# Side-chain swaps in a minibinder against SixA

The target is phosphohistidine phosphatase SixA from Nitrospira: MLAYLQTKEVRPMDCLLMRHGLAVETAEWSDLDDTRPLTDQGRKKVRQVAKGLAAMGLAPTHLFTSPLARARETATIVNAILCPSVTMSLCNALEPGSTPEFLTAFLRTIPDRSVVLCVGHEPLLGAMGGYLLSGQTSRNYPMKKAGVGLIHLPGPARAGEGRLHWWCTPTQLRALGQAKKDKDND

The starting design is a 66-residue minibinder: MSKDMSFEERRKYAREKARKAKPNEKLSVVFVDPDTGKESEPKLFSASLLLKALDVAKLNLYIDED

The predicted pose of the binder on its target:
């Protein structure tokens, strides 16, 4: 009786993977790449995506971002709209040049029953999608700038054990936010 | 070669090598799945990022020096 009361549910996690929004093109930026900011259009699109995420009823408990400017700006916008009471934290596992293995190991340090939003870059996020869903990296989960995917982890983060809930383009998410806005207007 | 070491020895060696490298110097790393023992393809990792990765529990890896 007592042996089966060991909690196996202390490890579930929802993992939201988000790619930073449209940034100034590399060819047009003369400073360090990690300082490259979002464009005005990129910031607008990220706001619309964040409203779409809110319309889905998402309630992140943790928000992590790559320290690069374009990711931090994206996370800041999403934080203000979707989860203003959640502290945004920098996460080196989300940097360009990181790996699904590093990011997965980082996720294992997060409390169970968490809804974790991670803002980062391609190709890492698509590779992470493949890694969590099938056990190995894949090109089958491309993510557009400001796109978002939700993977449910029924236990500790582990290769091949994720369950795909959805993987959405910014167009789809912006449409959800617009539909909610239209219903809320008198 | 560092892959002939125990996992603890591999992590210690990787940490020491990353500490001596310049922060943006790339080191070739192979990750080892802790549950299956499967090895990744070699991956280039900045020394500074590798030091941060090595602070995360249960991350198995070795330096690929080939």
């Amino acid at each position: 009786m007592l042996a089966y009361l060991q909690t196996k549910e202390v490890r579930p996690m929802d993992c939201l993977l988000m790619r930073h929004g449209l940034a100034v093109e590399t060819a047009e930026w003369s400073d360090l790449d990690d300082t490259r900011p979002l464009t005005d259009q990129g910031r607008k699109k990220v706001r619309q995506v964040a409203k779409g995420l809110a319309a889905m009823g998402l309630a992140p408990t943790h928000l992590f971002t790559s320290p690069l400017a374009r990711a931090r700006e994206t996370a800041t916008i999403v934080n203000a709209i979707l989860c203003p009471s959640v502290t945004m934290s920098l996460c080196n596992a989300l940097e360009p040049g990181s790996t699904p293995e590093f990011l997965t190991a980082f996720l294992r340090t997060i409390p169970d029953r968490s809804v974790v939003l991670c803002v980062g870059h391609e190709p890492l996020l698509g590779a992470m999608g493949g890694y969590l869903l099938s056990g190995q990296t894949s090109r089958n989960y491309p993510m557009k700038k400001a796109g978002v995917g939700l993977i449910h982890l029924p236990g500790p983060a582990r290769a091949g054990e994720g369950r795909l809930h959805w993987w959405c383009t910014p167009t789809q998410l912006r449409a959800l936010g617009q539909a909610k806005k239209d219903k809320d207007n008198d | 070669m560092s892959k002939d070491m125990s996992f603890e020895e591999r992590r210690k060696y990787a940490r020491e090598k990353a500490r001596k490298a310049k922060p943006n110097e790339k080191l070739s790393v192979v990750f080892v799945d802790p549950d299956t023992g499967k090895e990744s393809e070699p991956k280039l990792f900045s020394a500074s990022l590798l030091l941060k990765a090595l602070d995360v529990a249960k991350l198995n890896l070795y330096i690929d020096e080939d």

The target's site combines helix residues N92, E101, F102, A105, F106, R108 and T109 with loop residues E95 to T99, T137 and R158. At the start, the binder's F45, L49 and A53 gather around the target's F102, while V56 and L59 rest on A105. Binder F31 lies against target E101, and salt bridges join K43 to E101 and D35 to R108 and R158.

All structures and binding outcomes here are computer predictions, not measurements. Each trial modifies the parent sequence, meaning the best design so far. Positions up to 66 are the binder's, and all higher numbers mentioned are the target's.

## Around the target's F102 and E101

Trial 1 swaps F to L at position 45, in strand 2, and the modelled complex appears far more stable than the parent's. Phenylalanine lies against the target's T99 and F102, whereas leucine only grazes G97 and T99. The contacts alone do not explain the gain, though the rigid ring may be an awkward fit here. L45 is carried forward.

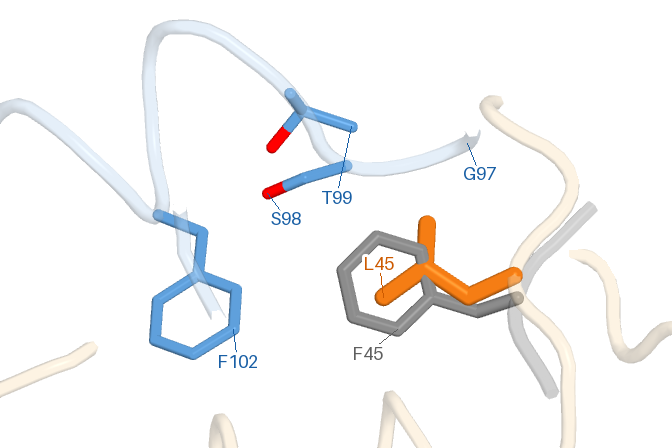
F to L at position 45 beside target G97, S98, T99 and F102, with the old side chain gray, the new one orange and the target's residues blue. Only one of the repeated predictions is pictured each time, with dashes for its possible hydrogen bonds; some don't hold up in repeat predictions, and the text doesn't count them.

In trial 2, the binder with A to T at position 53, in helix 2, is predicted to underperform the parent by a wide margin. Both residues touch the target's F102, but the binder shifts. F31 trades T99 for F102, D33 gains salt bridges to R108 and R158, and V56 leaves A105. A branched side chain probably needs more room than this spot offers, and A53 stays.

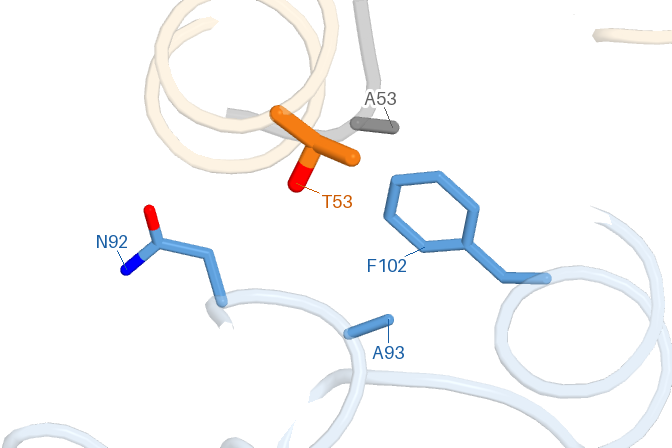
A to T at position 53 near target N92, A93 and F102, with the old binder superimposed on the new pose.

Trial 3 swaps S to K at loop position 40, and predicted affinity falls. Serine just brushes the target's E101, while lysine lies along E101 and reaches Y131, without a salt bridge. Nothing in these added contacts accounts for the loss. S40 stays.

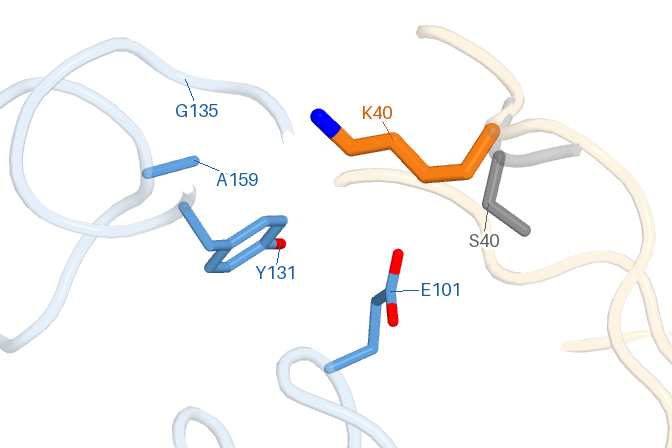
S to K at position 40, with target E101, Y131, G135 and A159.

Trial 4, K to P at position 52 in helix 2, reads as a loss for predicted binding. Proline keeps lysine's contact with the target's N92, but the binder settles differently: F31 moves from T99 toward F102 and A105, and V56 loses A105. Proline lacks a backbone NH and may distort the helix, besides removing a long, charged side chain. The swap is dropped.

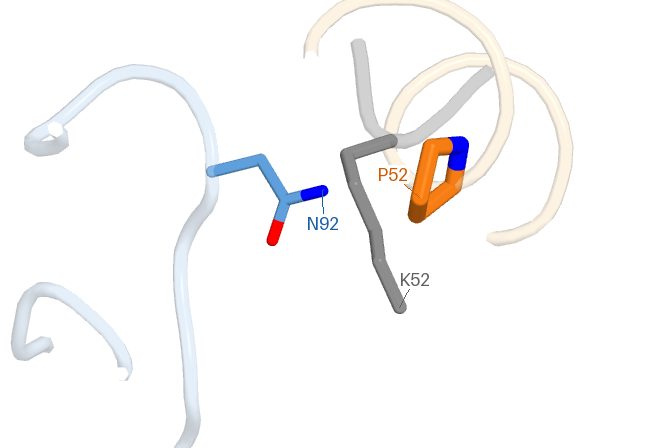
K to P at position 52 next to target N92, with the old binder superimposed on the new pose.

## Strand 1 and helix 2

Carrying F to H at position 31, in strand 1, the modelled complex of trial 5 appears far less stable than the parent's. Histidine retains phenylalanine's contacts with the target's T99 and E101 and adds a hydrogen bond to T99. That bond apparently cannot make up for a smaller, more polar ring. F31 stays.

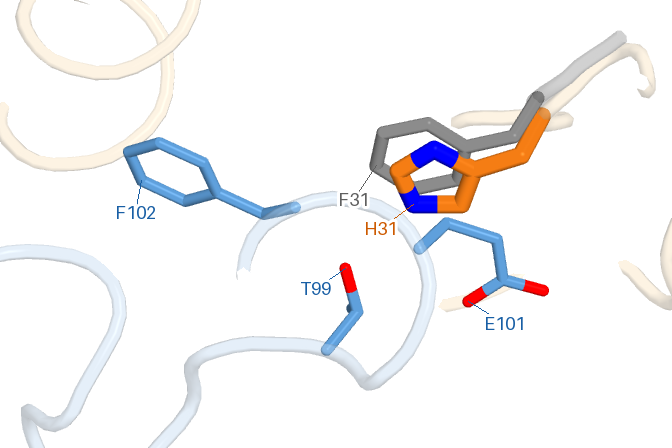
F to H at position 31, with target T99, E101 and F102.

In trial 6, the binder with F to L at position 31 is expected to bind much more weakly than the parent. Leucine touches the target's E101 but no longer T99. Hydrophobic character alone seems insufficient without the ring's reach, and the swap is discarded.

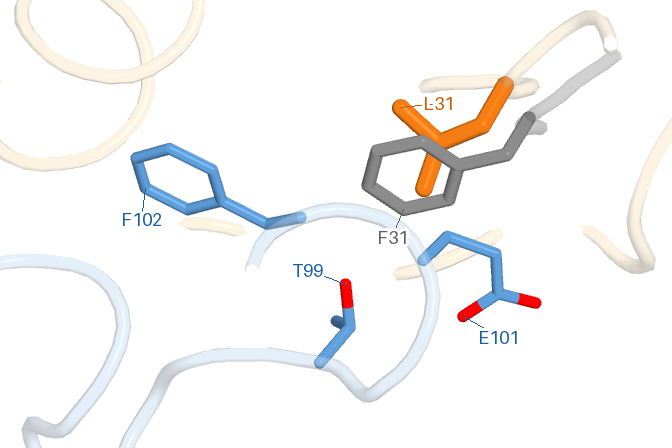
F to L at position 31 beside target T99, E101 and F102.

For trial 7, L to A at position 49 in helix 2, computed affinity drops steeply. Leucine spans the target's N92, S98 and F102, and with alanine the binder cannot be placed reliably. This suggests that leucine fills a central space that a methyl group leaves empty. L49 is kept.

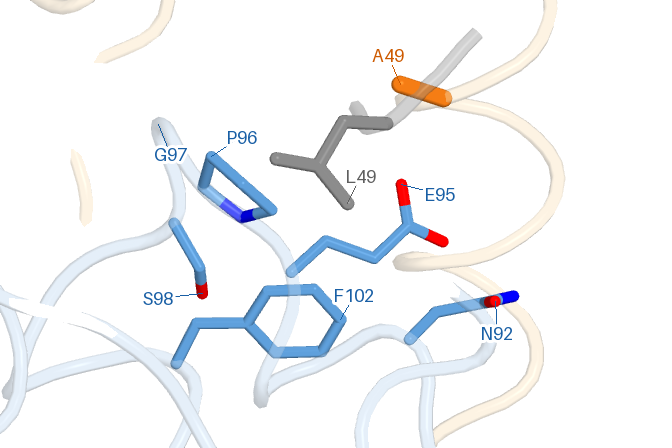
L to A at position 49, with target N92, E95, P96, G97, S98 and F102.

Trial 8, K to L at position 52, comes out as a large loss for predicted binding. Lysine lies against the target's N92, whereas the leucine variant has no dependable bound arrangement to inspect. Since proline also loses, lysine's length or charged tip may matter beside this polar residue. K52 stays.

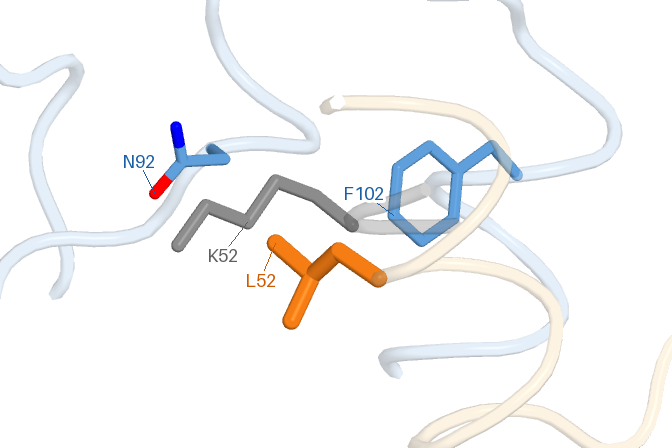
K to L at position 52 near target N92 and F102.

With A to Q at position 53, the modelled complex of trial 9 looks much less stable than the parent's. Glutamine keeps the contact with the target's F102 and extends to A93. F31 and L45 also meet F102, but V56 loses A105, as it does with threonine at 53. Extra bulk here may pry that loop away, so alanine remains.

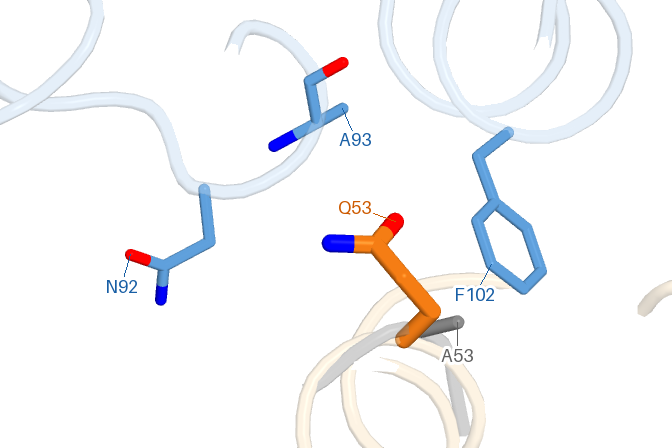
A to Q at position 53, with target N92, A93 and F102.

In trial 10, the binder with F to I at position 31 is predicted to fall far short of the parent. Like leucine, isoleucine holds the target's E101 and gives up T99, and V56 moves from A105 to F106. Together, the swaps at 31 suggest a need for a broad, nonpolar ring. F31 is retained.

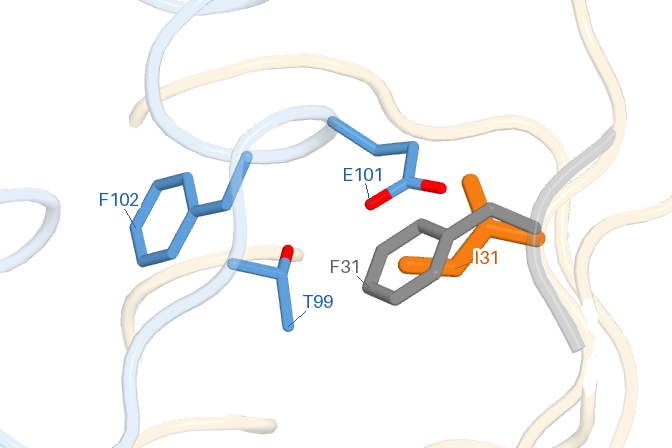
F to I at position 31 near target T99, E101 and F102.

## Along the target's E95 to T99 loop

Trial 11 swaps S to R at position 48, in helix 2, and predicted affinity rises. Serine makes no lasting contact, whereas arginine reaches the target's E95 and forms a salt bridge. L49 exchanges S98 and F102 for E95 and G97, K52 picks up F102, and L59 loses it. The new charge pair is the likeliest source of the gain, and R48 joins the parent sequence.

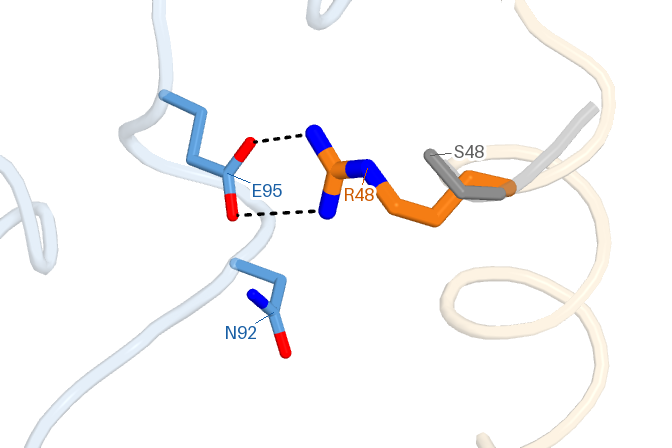
S to R at position 48, with target N92 and E95.

Trial 12 combines F to N at position 31, R to N at 48, L to Y at 49 and A to W at 53, and amounts to a heavy loss for predicted binding. No trustworthy placement emerges. The swaps remove the ring facing the target's T99 and the charge facing E95, and add bulk near N92 and F102. Any of these could hurt, so none can be singled out and none is kept.

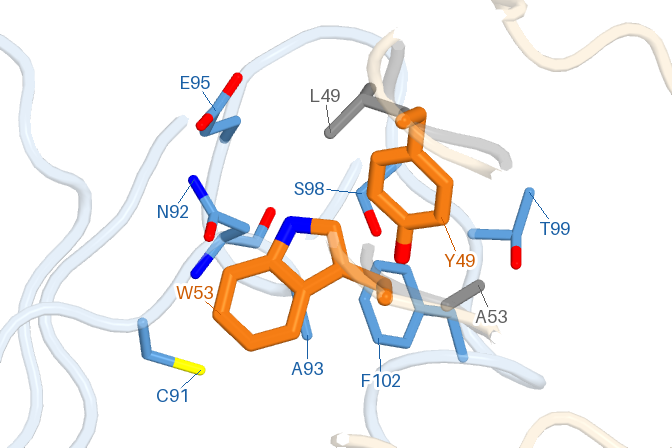
L to Y at position 49 and A to W at 53, overlaid on the parent's pose, with target C91, N92, A93, E95, S98, T99 and F102.

Carrying L to Y at position 44, in strand 2, the modelled complex of trial 13 appears about as stable as the parent's. Either side chain only skims the target's G97, so the position probably contributes little. The parent keeps L44.

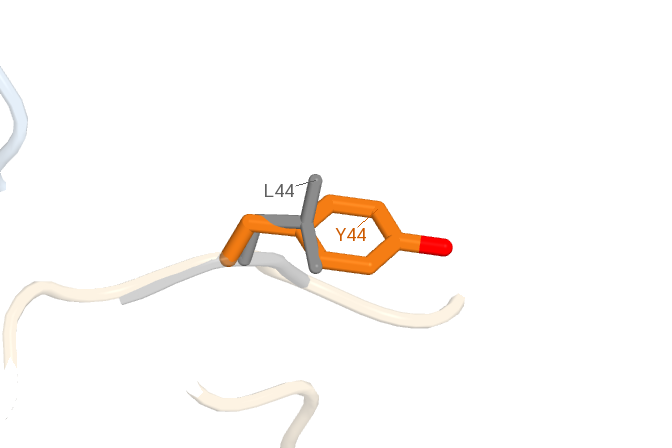
L to Y at position 44, with no target residue near enough to be drawn.

## The binder's strands and the loop after helix 2

In trial 14, the binder with L to I at position 27, K to R at 43, V to I at 56 and L to I at 59 is predicted to outbind the parent. Position 27, in strand 1, stays off the interface, and R43, in strand 2, preserves the T99 contact and E101 salt bridge. In the loop, I56 now covers the target's F102 and F106 as well as A105, and I59 adds F102 to A105. L45 also settles onto S98 and T99, and S40 onto E101. Fuller coverage of the hydrophobic helix face is a plausible cause, but no swap is tested alone. All four are carried forward.

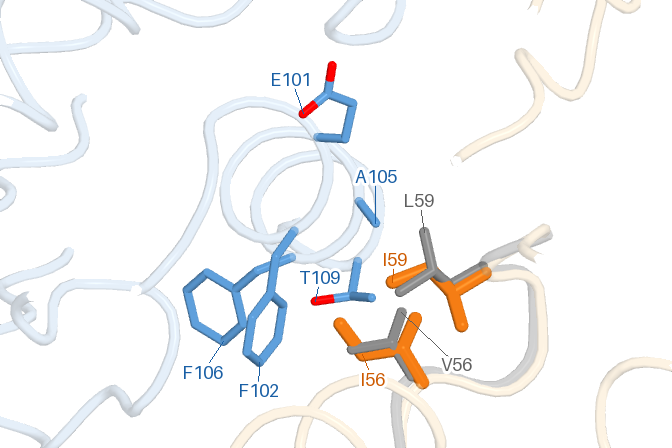
V to I at position 56 and L to I at 59, with target E101, F102, A105, F106 and T109.

For trial 15, with L to F at position 45, R to D at 48, L to A at 49 and I to S at 56, computed affinity falls sharply. The bound arrangement is too uncertain to read. Aspartate would put a negative charge near the target's E95, while alanine and serine strip away nonpolar bulk. F45 and A49 each fare poorly in earlier comparisons, but the blame here cannot be divided. The parent is unchanged.

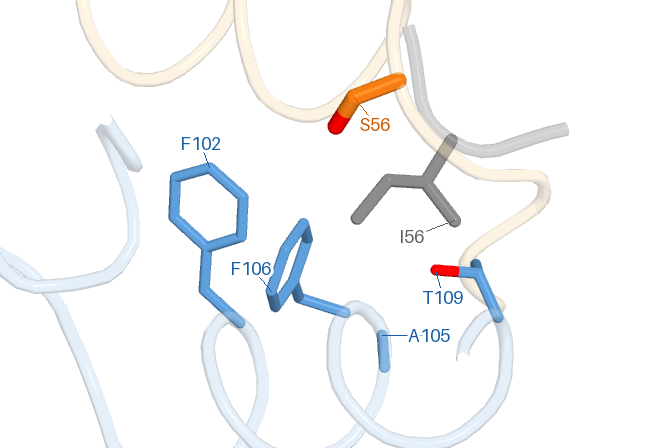
I to S at position 56, overlaid on the parent's pose, with target F102, A105, F106 and T109.

Trial 16, K to E at loop position 58, is a non-event for predicted binding. Lysine has no regular partner, while glutamate lies against the target's R108 and forms a salt bridge; S40 meanwhile loses E101. The bridge may add little because it competes with water, or because D35 already pairs with R108. K58 stays.

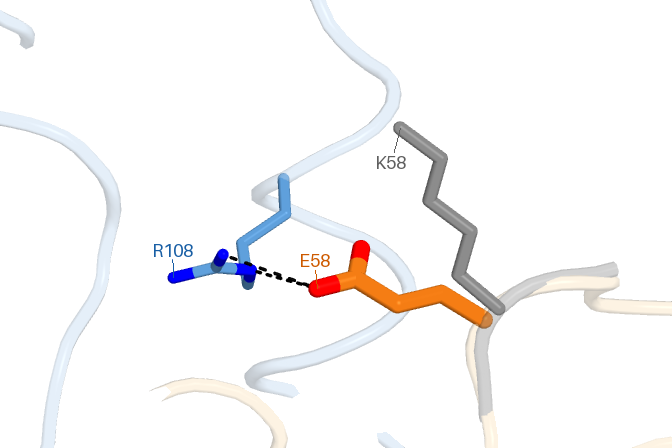
K to E at position 58 beside target R108.

With N to D at position 60, in strand 3, the modelled complex of trial 17 looks as stable as the parent's. Neither residue engages the target consistently, so the added charge presumably has nothing to act on. N60 stays.

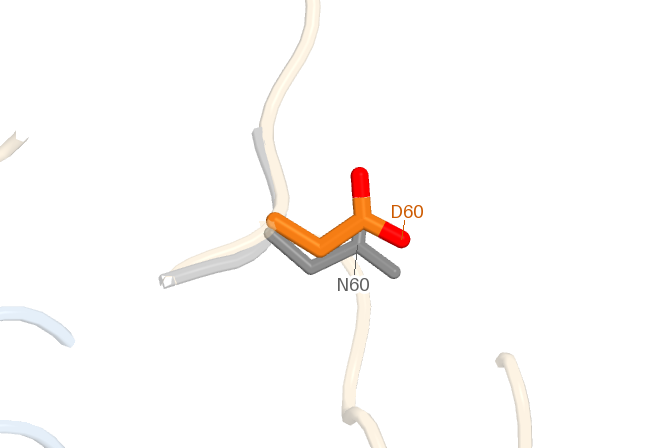
N to D at position 60, with no target residue close enough to show.

In trial 18, the binder with L to I at position 45 is predicted to match the parent. Leucine rests on the target's S98 and T99, while isoleucine lightly touches G97, T99 and F102. Either aliphatic shape seems acceptable, and L45 remains.

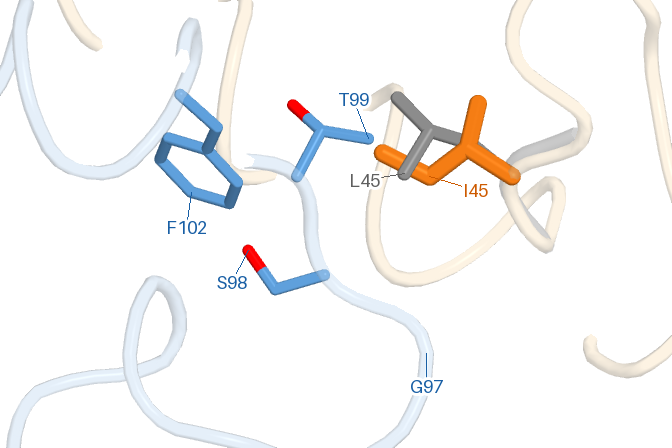
L to I at position 45, with target G97, S98, T99 and F102.

## The whole interface

The best design comes from trial 14 and carries I27, R43, L45, R48, I56 and I59. It is predicted to bind far better than the start, with a confidently modelled interface.

Its sequence is: MSKDMSFEERRKYAREKARKAKPNEKISVVFVDPDTGKESEPRLLSARLLLKALDIAKINLYIDED

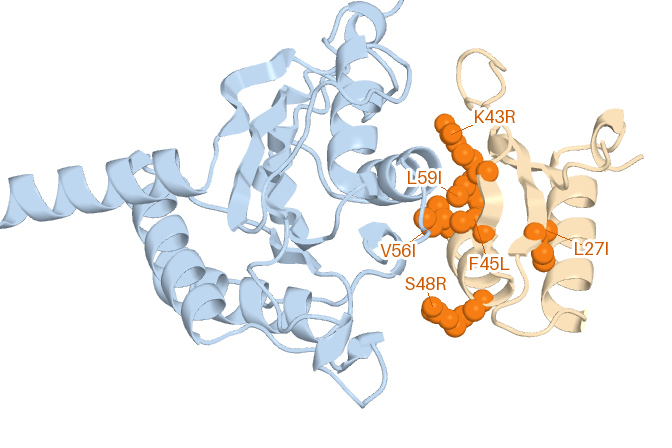
The final complex, with the target pale blue, the binder pale orange and side chains that differ from the start as orange spheres.

Against SixA, the predictions favor a nonpolar center flanked by complementary charges. The center takes phenylalanine at binder position 31 over the target's T99, E101 and F102, leucine or isoleucine at 45, leucine at 49 and a small alanine at 53. Isoleucines at 56 and 59 suit the helix face around F102 and A105, though their support comes from a combined trial. At the edges, the predictions favor arginine at 48 for E95 and lysine at 52 beside N92. R43 pairs with E101 and D35 with R108 and R158, but the need for those bridges is untested.

The modelled outcomes argue against replacing the ring at 31, restoring one at 45, shrinking 49, enlarging 53, or placing proline or leucine at 52 or lysine at 40. The swaps tried at 44, 58 and 60 make little predicted difference, even when one adds a salt bridge.